A tryptophan sits on the helical face of a VHS domain-containing protein from peanut (Arachis hypogaea), offering a broad aromatic ring in a site otherwise rich in polar and charged side chains. That face was the target for a 78-residue minibinder. Every structure and outcome here is a computational prediction, and none comes from an assay.

Target sequence: MNCARRVNQRKGEEKKNTMASSSSSATVAVEKATSDLLMGPDWTMNIEICDSINSNHWQPKDVVKAVKKRIQHKSTKVQLLALTLLETMVKNCGDQVHFQIAERNILDEMIKIVRKKAHMQVRDKILILLDSWQEAFGGPGGKYPQYYWAYEELKMALIYVRPTAKGTFN

Starting binder: MKLTPDEIAKLVSRAAVLASLDPPPEPSDVSHLLRELIEAGAVEAALEHIRSRKGVYSERERRRAVETLREWVRELLA

Co-folded model of the target and the binder:
């Protein structure tokens, strides 16, 4: 797209707004994809966000920062939608997203949410994600060992009973 | 009306990502995507794409995603 003409009222104000607008549009898109007005994940919006990262229309740092804010939201529904969006990004966007997860301390935030006795659905989703990432990305000797260490920390923070039935001792 | 190779590749990638999520989408949420995949003759390409995601998906995720995609297609064609 090339409506970039207007930006050179620089002029600079319009051009700087292009960068700020790119950051603002990433935030708005993340907020729409994680809105508590949704009935469930909007798979199309989530994939379009990933496409915008992969095409370099948005910087990964802006998207991941916005996702972290939604993970920290007080609404369980917003948190779950944000975790699903993050899951999609990890599967679809590669190393740039991993670097931003580390830079934004998202793993620490996930552990804090679990320690604060978040709703069971949020806790379970975080466990699923960390289990997946520590296995996929190589454990303690892999490319992203921070996922292994976060997953081990999470497991130690939880008290597990050895059930023959799921989730409950006896 | 025919999809281009690039459009087929995007369709394949989208099907793989969605099948790999935990939990995956409900079949009704992906029926349009699945119909396009079947009409493009790209179901086997999507299965192969999932298998090729070593180092991106875990082995458990790849196995589950393959099973999920097969089940989705089976239900749609039933």
């Amino acid at each position: 797209m090339n409506c970039a003409r207007r930006v050179n009222q620089r002029k600079g104000e319009e051009k700087k707004n292009t960068m700020a607008s790119s950051s603002s549009s990433a935030t708005v898109a993340v907020e729409k994809a994680t809105s508590d007005l949704l009935m469930g994940p909007d798979w199309t919006m989530n994939i379009e966000i990933c496409d915008s990262i992969n095409s370099n229309h948005w910087q990964p740092k802006d998207v991941v920062k916005a996702v972290k804010k939604r993970i920290q939201h007080k609404s369980t529904k917003v948190q779950l939608l944000a975790l699903t969006l993050l899951e999609t990004m990890v599967k679809n966007c590669g190393d740039q997203v991993h670097f931003q997860i580390a830079e934004r301390n998202i793993l620490d935030e996930m552990i804090k949410i679990v320690r604060k006795k978040a709703h069971m659905q949020v806790r379970d989703k975080i466990l699923i994600l960390l289990d997946s990432w520590q296995e996929a990305f190589g454990g303690p000797g892999g490319k992203y060992p921070q996922y292994y260490w976060a997953y081990e920390e999470l497991k130690m923070a939880l008290i597990y009973v050895r059930p023959t039935a799921k989730g409950t001792f006896n | 009306m025919k999809l281009t190779p690039d459009e087929i590749a995007k369709l394949v990638s989208r099907a793989a990502v969605l099948a790999s999520l935990d939990p995956p989408p409900e079949p009704s949420d992906v029926s349009h995507l699945l119909r396009e995949l079947i009409e493009a003759g790209a179901v086997e390409a999507a299965l192969e794409h999932i298998r090729s995601r070593k180092g991106v998906y875990s082995e458990r995720e790849r196995r589950r995603a393959v099973e999920t995609l097969r089940e989705w297609v089976r239900e749609l064609l039933a």

In the starting model, the binder's Leu18, Leu21 and Pro25 gathered around that tryptophan, the target's Trp43. The binder's first helix also reached the target's Ile47, Asp51, Lys91 and Asn92, while its fourth helix met Lys91, Asp131, Ser132 and Glu135. Each mutant was built on the working design, meaning the best one so far, and compared with it.

## Mutant 1: G55A and E61A

The verdict on G55A with E61A was a severely impaired binder, as predicted. The binder's Glu61 had formed a salt bridge with the target's Lys91 and a hydrogen bond with Ser132, while loop residue Gly55 only grazed the target's Ala136 and Phe137. The mutant could not be placed with confidence. Alanine can make neither of glutamate's bonds, though replacing a flexible glycine may also have hurt.

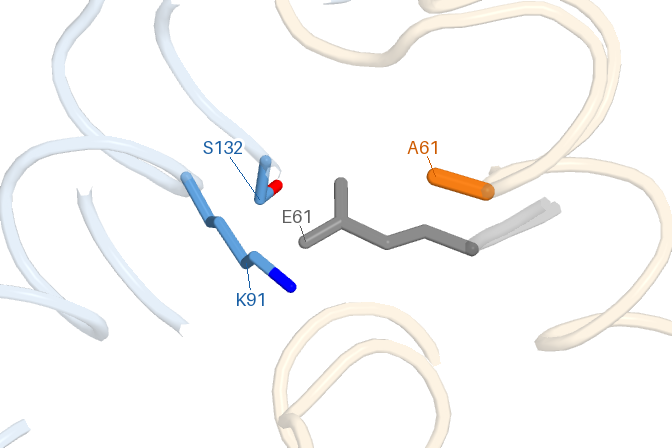
E61A near the target's Lys91 and Ser132, with the old side chain gray, the new one orange and target residues blue. Throughout, dashed lines are the polar contacts of just the one model drawn; the text goes by what most predictions agree on, which may be fewer bonds.

## Mutant 2: L21Q and S58R

For L21Q with S58R, the computed verdict was strongly unfavorable. Both binder residues sat in loops, Leu21 against the target's Trp43 and Glu87, and Ser58 against its Glu135. No reliable pose emerged. A polar glutamine may suit the aromatic ring less well than leucine, but the two edits could not be judged separately.

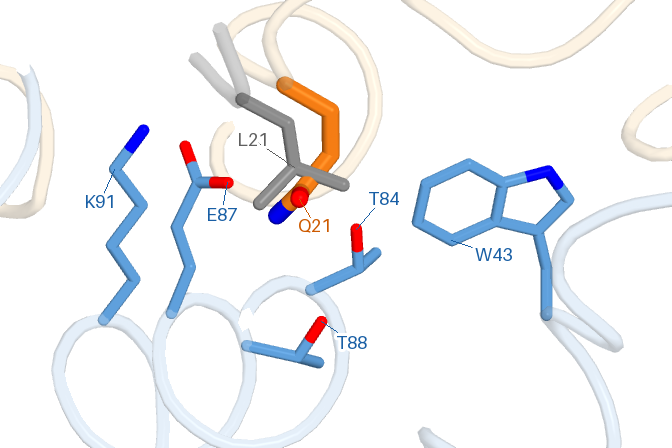
L21Q with the target's Trp43, Thr84, Glu87, Thr88 and Lys91.

## Mutant 3: V17Y and R53Y

Where V17Y and R53Y were made, predicted affinity fell steeply. Val17, in the binder's first helix, had rested on the target's Asn92, and loop residue Arg53 had just brushed its Lys91. The mutant's position on the target was uncertain. A tyrosine might be too bulky for the space valine filled, although either edit could have been responsible.

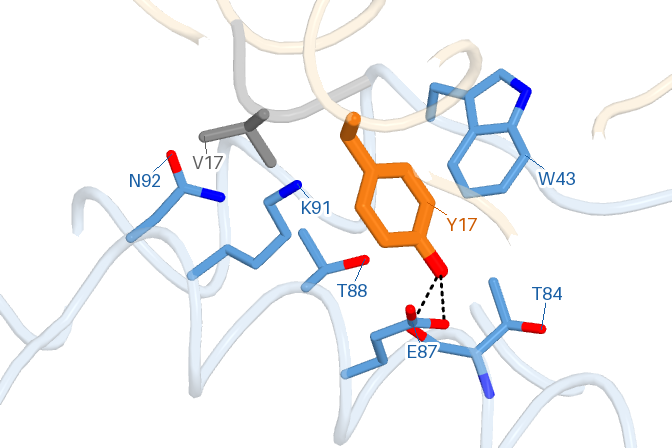
V17Y with the target's Trp43, Thr84, Glu87, Thr88, Lys91 and Asn92.

## Mutant 4: P25L

Modelled binding with P25L worsened greatly. Leucine lay against the target's Trp43, as the binder's proline had. Elsewhere in the binder, Asp29 gained a backbone hydrogen bond to Trp43, but Leu21 lost touch with the ring. Proline restricts the backbone, so it may have been holding this loop in a shape that fitted the tryptophan.

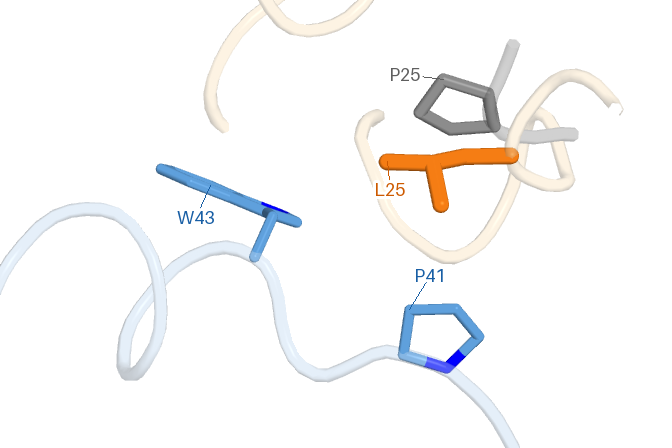
P25L beside the target's Pro41 and Trp43.

## Mutant 5: S20V and P23V

Carrying S20V and P23V, the binder was expected to lose much of its affinity. Its Ser20, at the end of the first helix, had leaned on the target's Lys91, while its Pro23 hardly reached Lys125. There was no trustworthy pose to inspect. Losing a small polar side chain, loosening the loop, or both could account for the result.

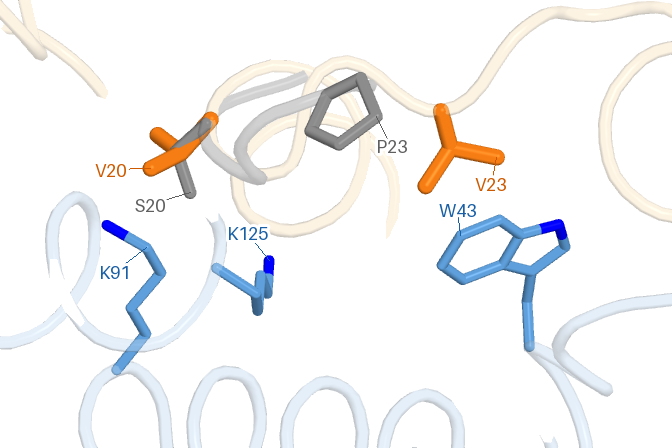
S20V and P23V, laid onto the earlier design's pose, with the target's Trp43, Lys91 and Lys125.

## Mutant 6: S13N and D22V

With S13N and D22V, the binder outperformed the working design in the predictions. In its first helix, Ser13 had scarcely touched the target's Asn92, whereas the longer Asn13 formed a hydrogen bond with it. In the loop, Val22 kept aspartate's backbone hydrogen bonds to the target's Glu87 and Lys125, along with its packing against Ile128.

The new bond may have helped, as may removing a negative charge near Glu87 and the hydrophobic Ile128. Both edits were carried into the working design.

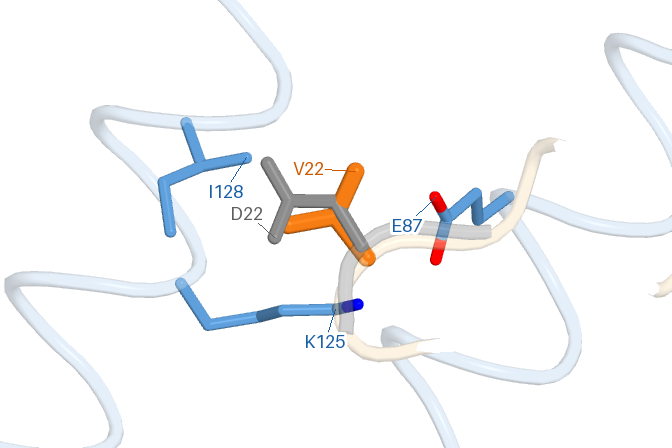
D22V with the target's Glu87, Lys125 and Ile128.

## Mutant 7: S20N and E61R

S20N with E61R gave a much weaker predicted binder. In the working design, the binder's Ser20 hydrogen-bonded to the target's Lys91 through both backbone and side chain. Its Glu61 paired with the same lysine and bonded to Ser132, despite lying near the target's negative Glu87. The mutant found no convincing pose. Arginine would be expected to repel Lys91, and asparagine may have disturbed the fit too.

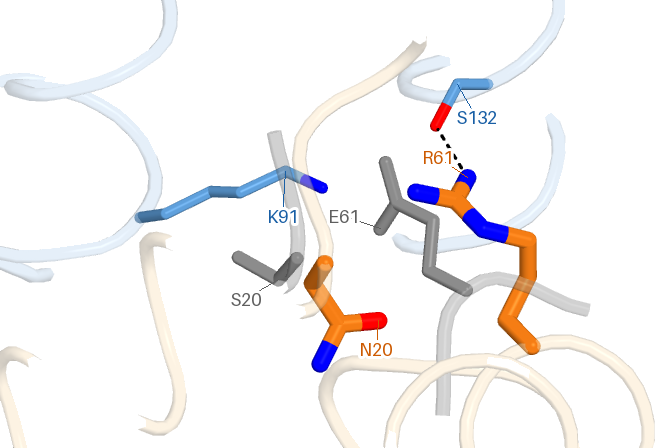
E61R and S20N with the target's Lys91 and Ser132.

## Mutant 8: L21E

The prediction for L21E was heavily unfavorable. The binder's leucine had packed against the target's Trp43 and Glu87, and this edit alone left the complex without a dependable pose. Glutamate probably fitted poorly because it brought a negative charge next to Glu87 and gave up hydrophobic surface against the ring.

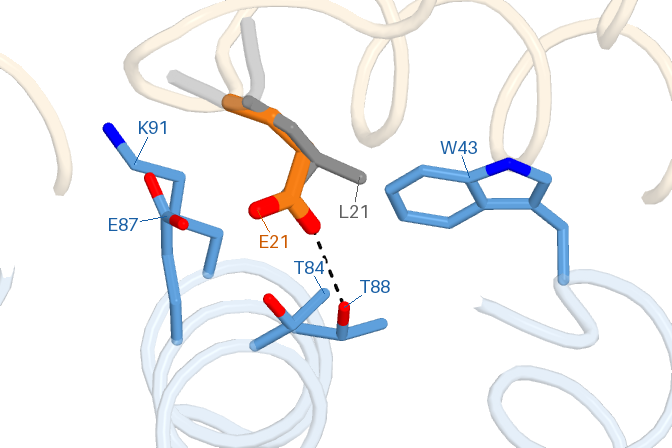
L21E among the target's Trp43, Thr84, Glu87, Thr88 and Lys91.

## Mutant 9: P25I and R60E

With P25I and R60E in place, computed affinity dropped sharply. The binder's Ile25 still touched the target's Trp43. In the fourth helix, Arg60 had formed a salt bridge with the target's Glu135, but Glu60 made no stable contact. The lost charge pair and the loss of proline's rigidity were both plausible causes.

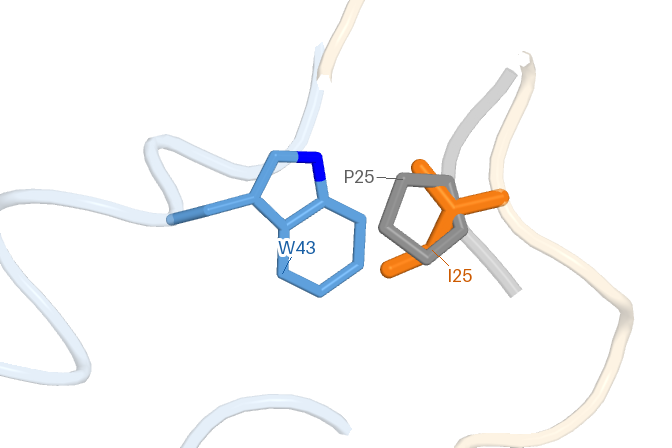
P25I beside the target's Trp43.

## Mutant 10: E61Q

Predicted binding with E61Q worsened. Glutamine hydrogen-bonded to the backbone and side chain of the target's Ser132 and packed against Glu135, while the binder's Ser58 gained a hydrogen bond to Glu135. The like-charge encounter with the target's Glu87 disappeared, but so did the salt bridge to Lys91 and the backbone bond from the binder's Ser20 to that lysine. The new contacts apparently did not make up for a looser hold on Lys91.

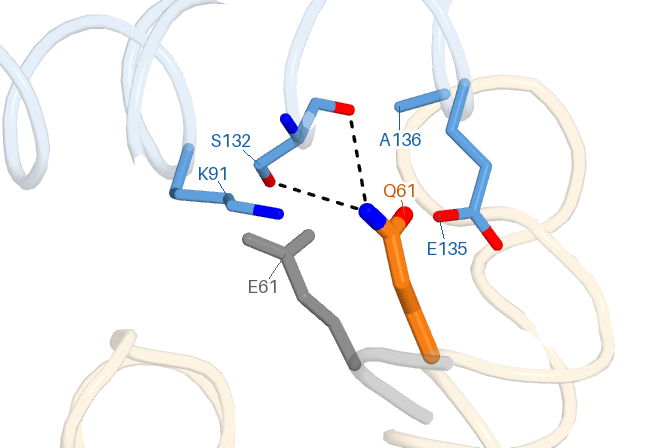
E61Q with the target's Lys91, Ser132, Glu135 and Ala136.

## Mutant 11: S20D

A binder carrying S20D was expected to bind far more weakly. Aspartate kept the backbone bond and packing with the target's Lys91, and turned serine's side-chain hydrogen bond into a salt bridge. However, the binder's Glu61 lost its own bridge to that lysine. The two acids seem to have competed for one partner, so a neutral serine may have been the better neighbor for Glu61.

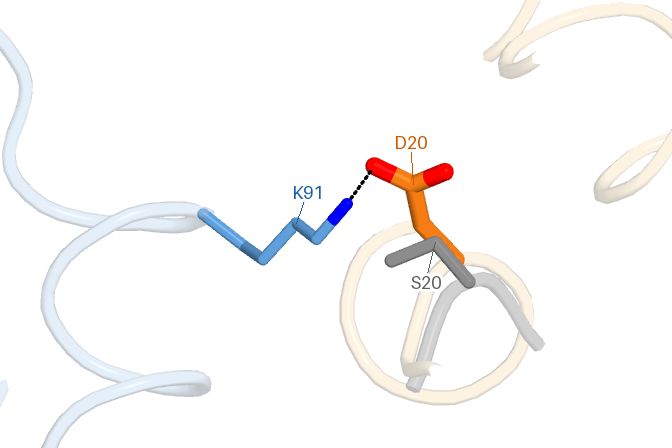
S20D beside the target's Lys91.

## Mutant 12: L21A and D29K

The mutant with L21A and D29K fell far short of the working design in the modelling. The binder's Ala21 still reached the target's Trp43 but lost leucine's contact with Glu87. In the second helix, Asp29 had only skimmed Trp43, and Lys29 made no lasting contact. Alanine may have been too small to fill its space, though the charge reversal could share the blame.

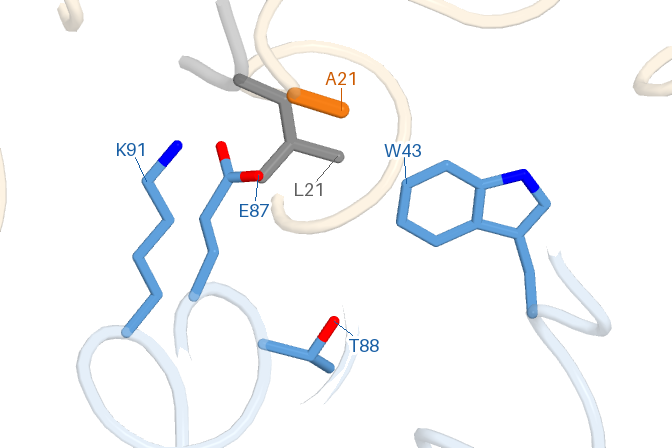
L21A with the target's Trp43, Glu87, Thr88 and Lys91.

## Mutant 13: P25V

For P25V, the verdict was a weaker predicted binder. Valine packed against the target's Trp43 just as the binder's proline had, so the contacts did not explain the decline. Like the leucine result, it suggested that proline contributed loop shape as well as a nonpolar surface.

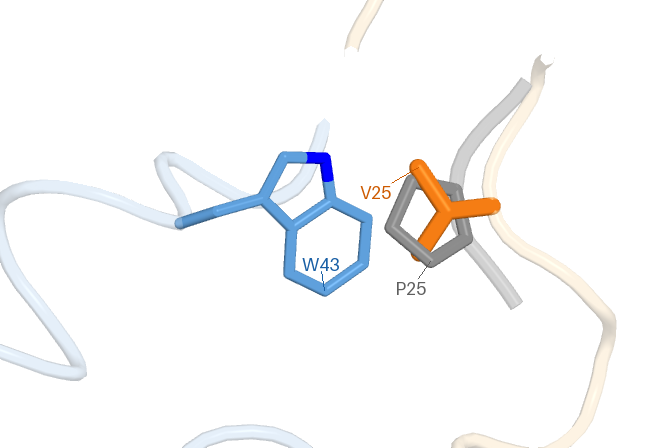
P25V against the target's Trp43.

## Mutant 14: P25V and R60E

The computed outlook for P25V with R60E was very unfavorable. This time the binder's Val25 lost steady contact with the target's Trp43. Glu60 put a negative charge near the target's Glu135, where arginine had made a salt bridge, and the binder's Ser58 came away from Glu135 too. Because P25V alone had cost less, the extra damage pointed to R60E, probably through charge repulsion.

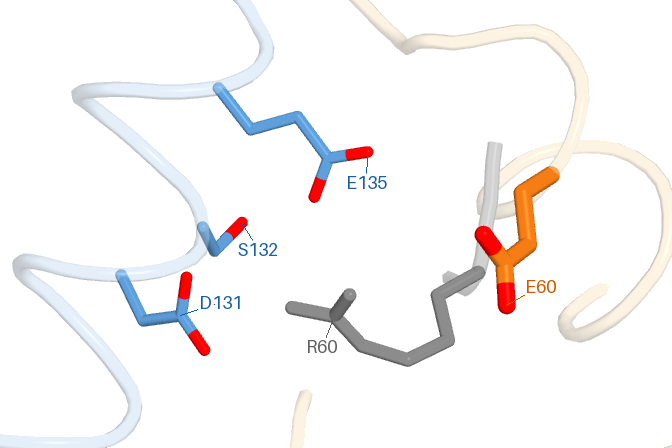
R60E with the target's Asp131, Ser132 and Glu135.

## Mutant 15: V22H

Where V22H was made, predicted affinity climbed. Histidine preserved valine's backbone hydrogen bonds to the target's Glu87 and Lys125 and its packing against Ile128, and added a side-chain hydrogen bond to Glu87. A ring that can both pack and donate a hydrogen bond seemed well suited to this partly hydrophobic, partly acidic spot. V22H joined S13N in the working design.

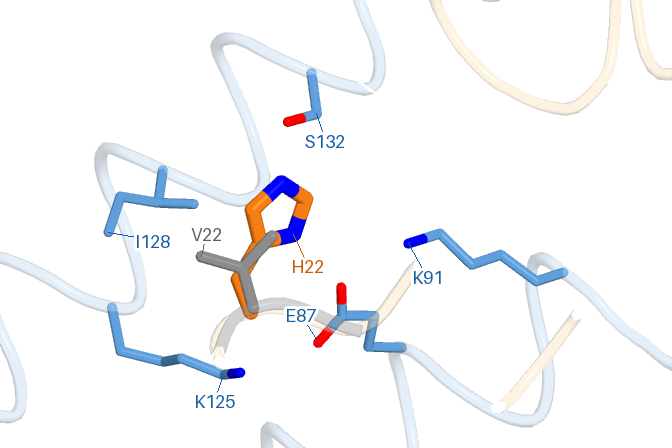
V22H among the target's Glu87, Lys91, Lys125, Ile128 and Ser132.

## Mutant 16: R53L and S58R

Modelled binding with R53L and S58R deteriorated badly. The binder's Arg53 had by now been hydrogen-bonding to the backbone of the target's Lys91, a bond leucine could not make. Ser58 had nestled against the target's Glu135 and Ala136, whereas Arg58 packed against Ser132 and Glu135 and formed a salt bridge with Asp131. The binder's His22 also gained packing against the target's Glu87. The lost bond or the extra bulk at position 58 may have outweighed those gains.

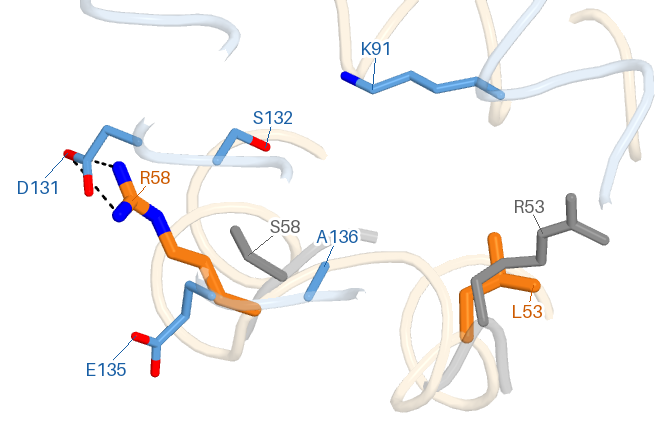
S58R and R53L with the target's Lys91, Asp131, Ser132, Glu135 and Ala136.

## Mutant 17: H22D and R60E

With H22D and R60E, the binder's affinity was expected to plunge. Asp22 retained the backbone bonds and the contact with the target's Ile128, but lost histidine's side-chain bond to Glu87. Glu60 gave up arginine's salt bridges to the target's Asp131 and Glu135.

The binder's Ser20 also lost its side-chain bond to the target's Lys91, although like-charge encounters involving the binder's Glu61 and Arg64 eased. Both edits placed acids near acidic parts of the target, so both may have contributed.

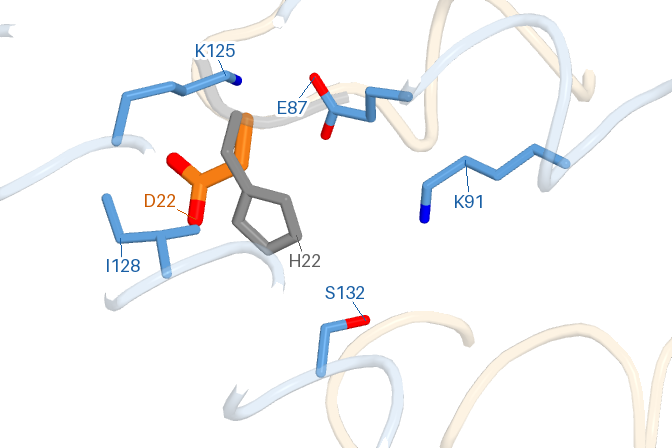
H22D among the target's Glu87, Lys91, Lys125, Ile128 and Ser132.

## Mutant 18: L21M and P27V

L21M with P27V surpassed the working design in predicted binding. The binder's Met21 kept leucine's contacts with the target's Trp43 and Glu87 and extended them to Thr84 and Thr88. Position 27, in the second helix, made no steady contact as either proline or valine. A longer, flexible methionine plausibly filled the space better, but an indirect effect of P27V could not be excluded. Both edits were kept.

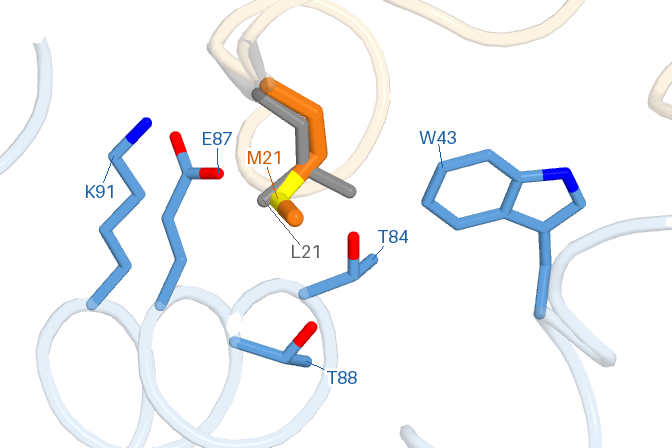
L21M among the target's Trp43, Thr84, Glu87, Thr88 and Lys91.

## The overall best design

Mutant 18 was the best design, differing from the start by S13N, L21M, D22H and P27V. Its predicted binding was far better than the starting binder's, and its interface was modelled with confidence.

Final binder: MKLTPDEIAKLVNRAAVLASMHPPPEVSDVSHLLRELIEAGAVEAALEHIRSRKGVYSERERRRAVETLREWVRELLA

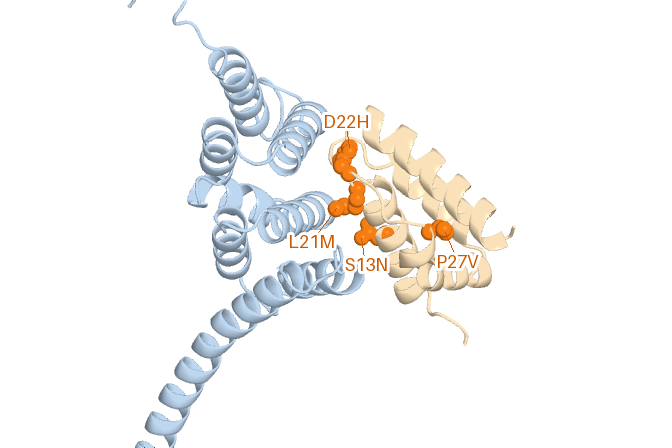
The whole final complex, with the target pale blue, the binder pale orange and the side chains that differ from the start as orange spheres.

## What this target wants

Around the target's Trp43, the predictions favored nonpolar binder residues with the right shape: Leu18, a long side chain such as methionine at 21, and proline at 25. Every mutant with a polar, charged or small residue at 21, or without Pro25, lost ground.

At the target's Lys91, they favored the binder's small, neutral Ser20 alongside a negative Glu61, with Arg53 bonding to the lysine's backbone. Neutralizing Glu61 or adding a rival acid at 20 was costly. The best design also used Asn13 and Val17 against the target's Asn92, and kept Arg14 against its Ile47 and Asp51.

Near the target's Glu87 and Ile128, the predictions preferred histidine at binder position 22, although its side-chain hydrogen bond did not persist in the final model. By the target's Asp131 and Glu135, they favored keeping the small Ser58 and avoiding an acid at 60, even though Arg60's salt bridges were also absent from that model. Above all, they argued against new salt bridges or hydrogen bonds that came at the expense of the existing hold on Trp43 and Lys91.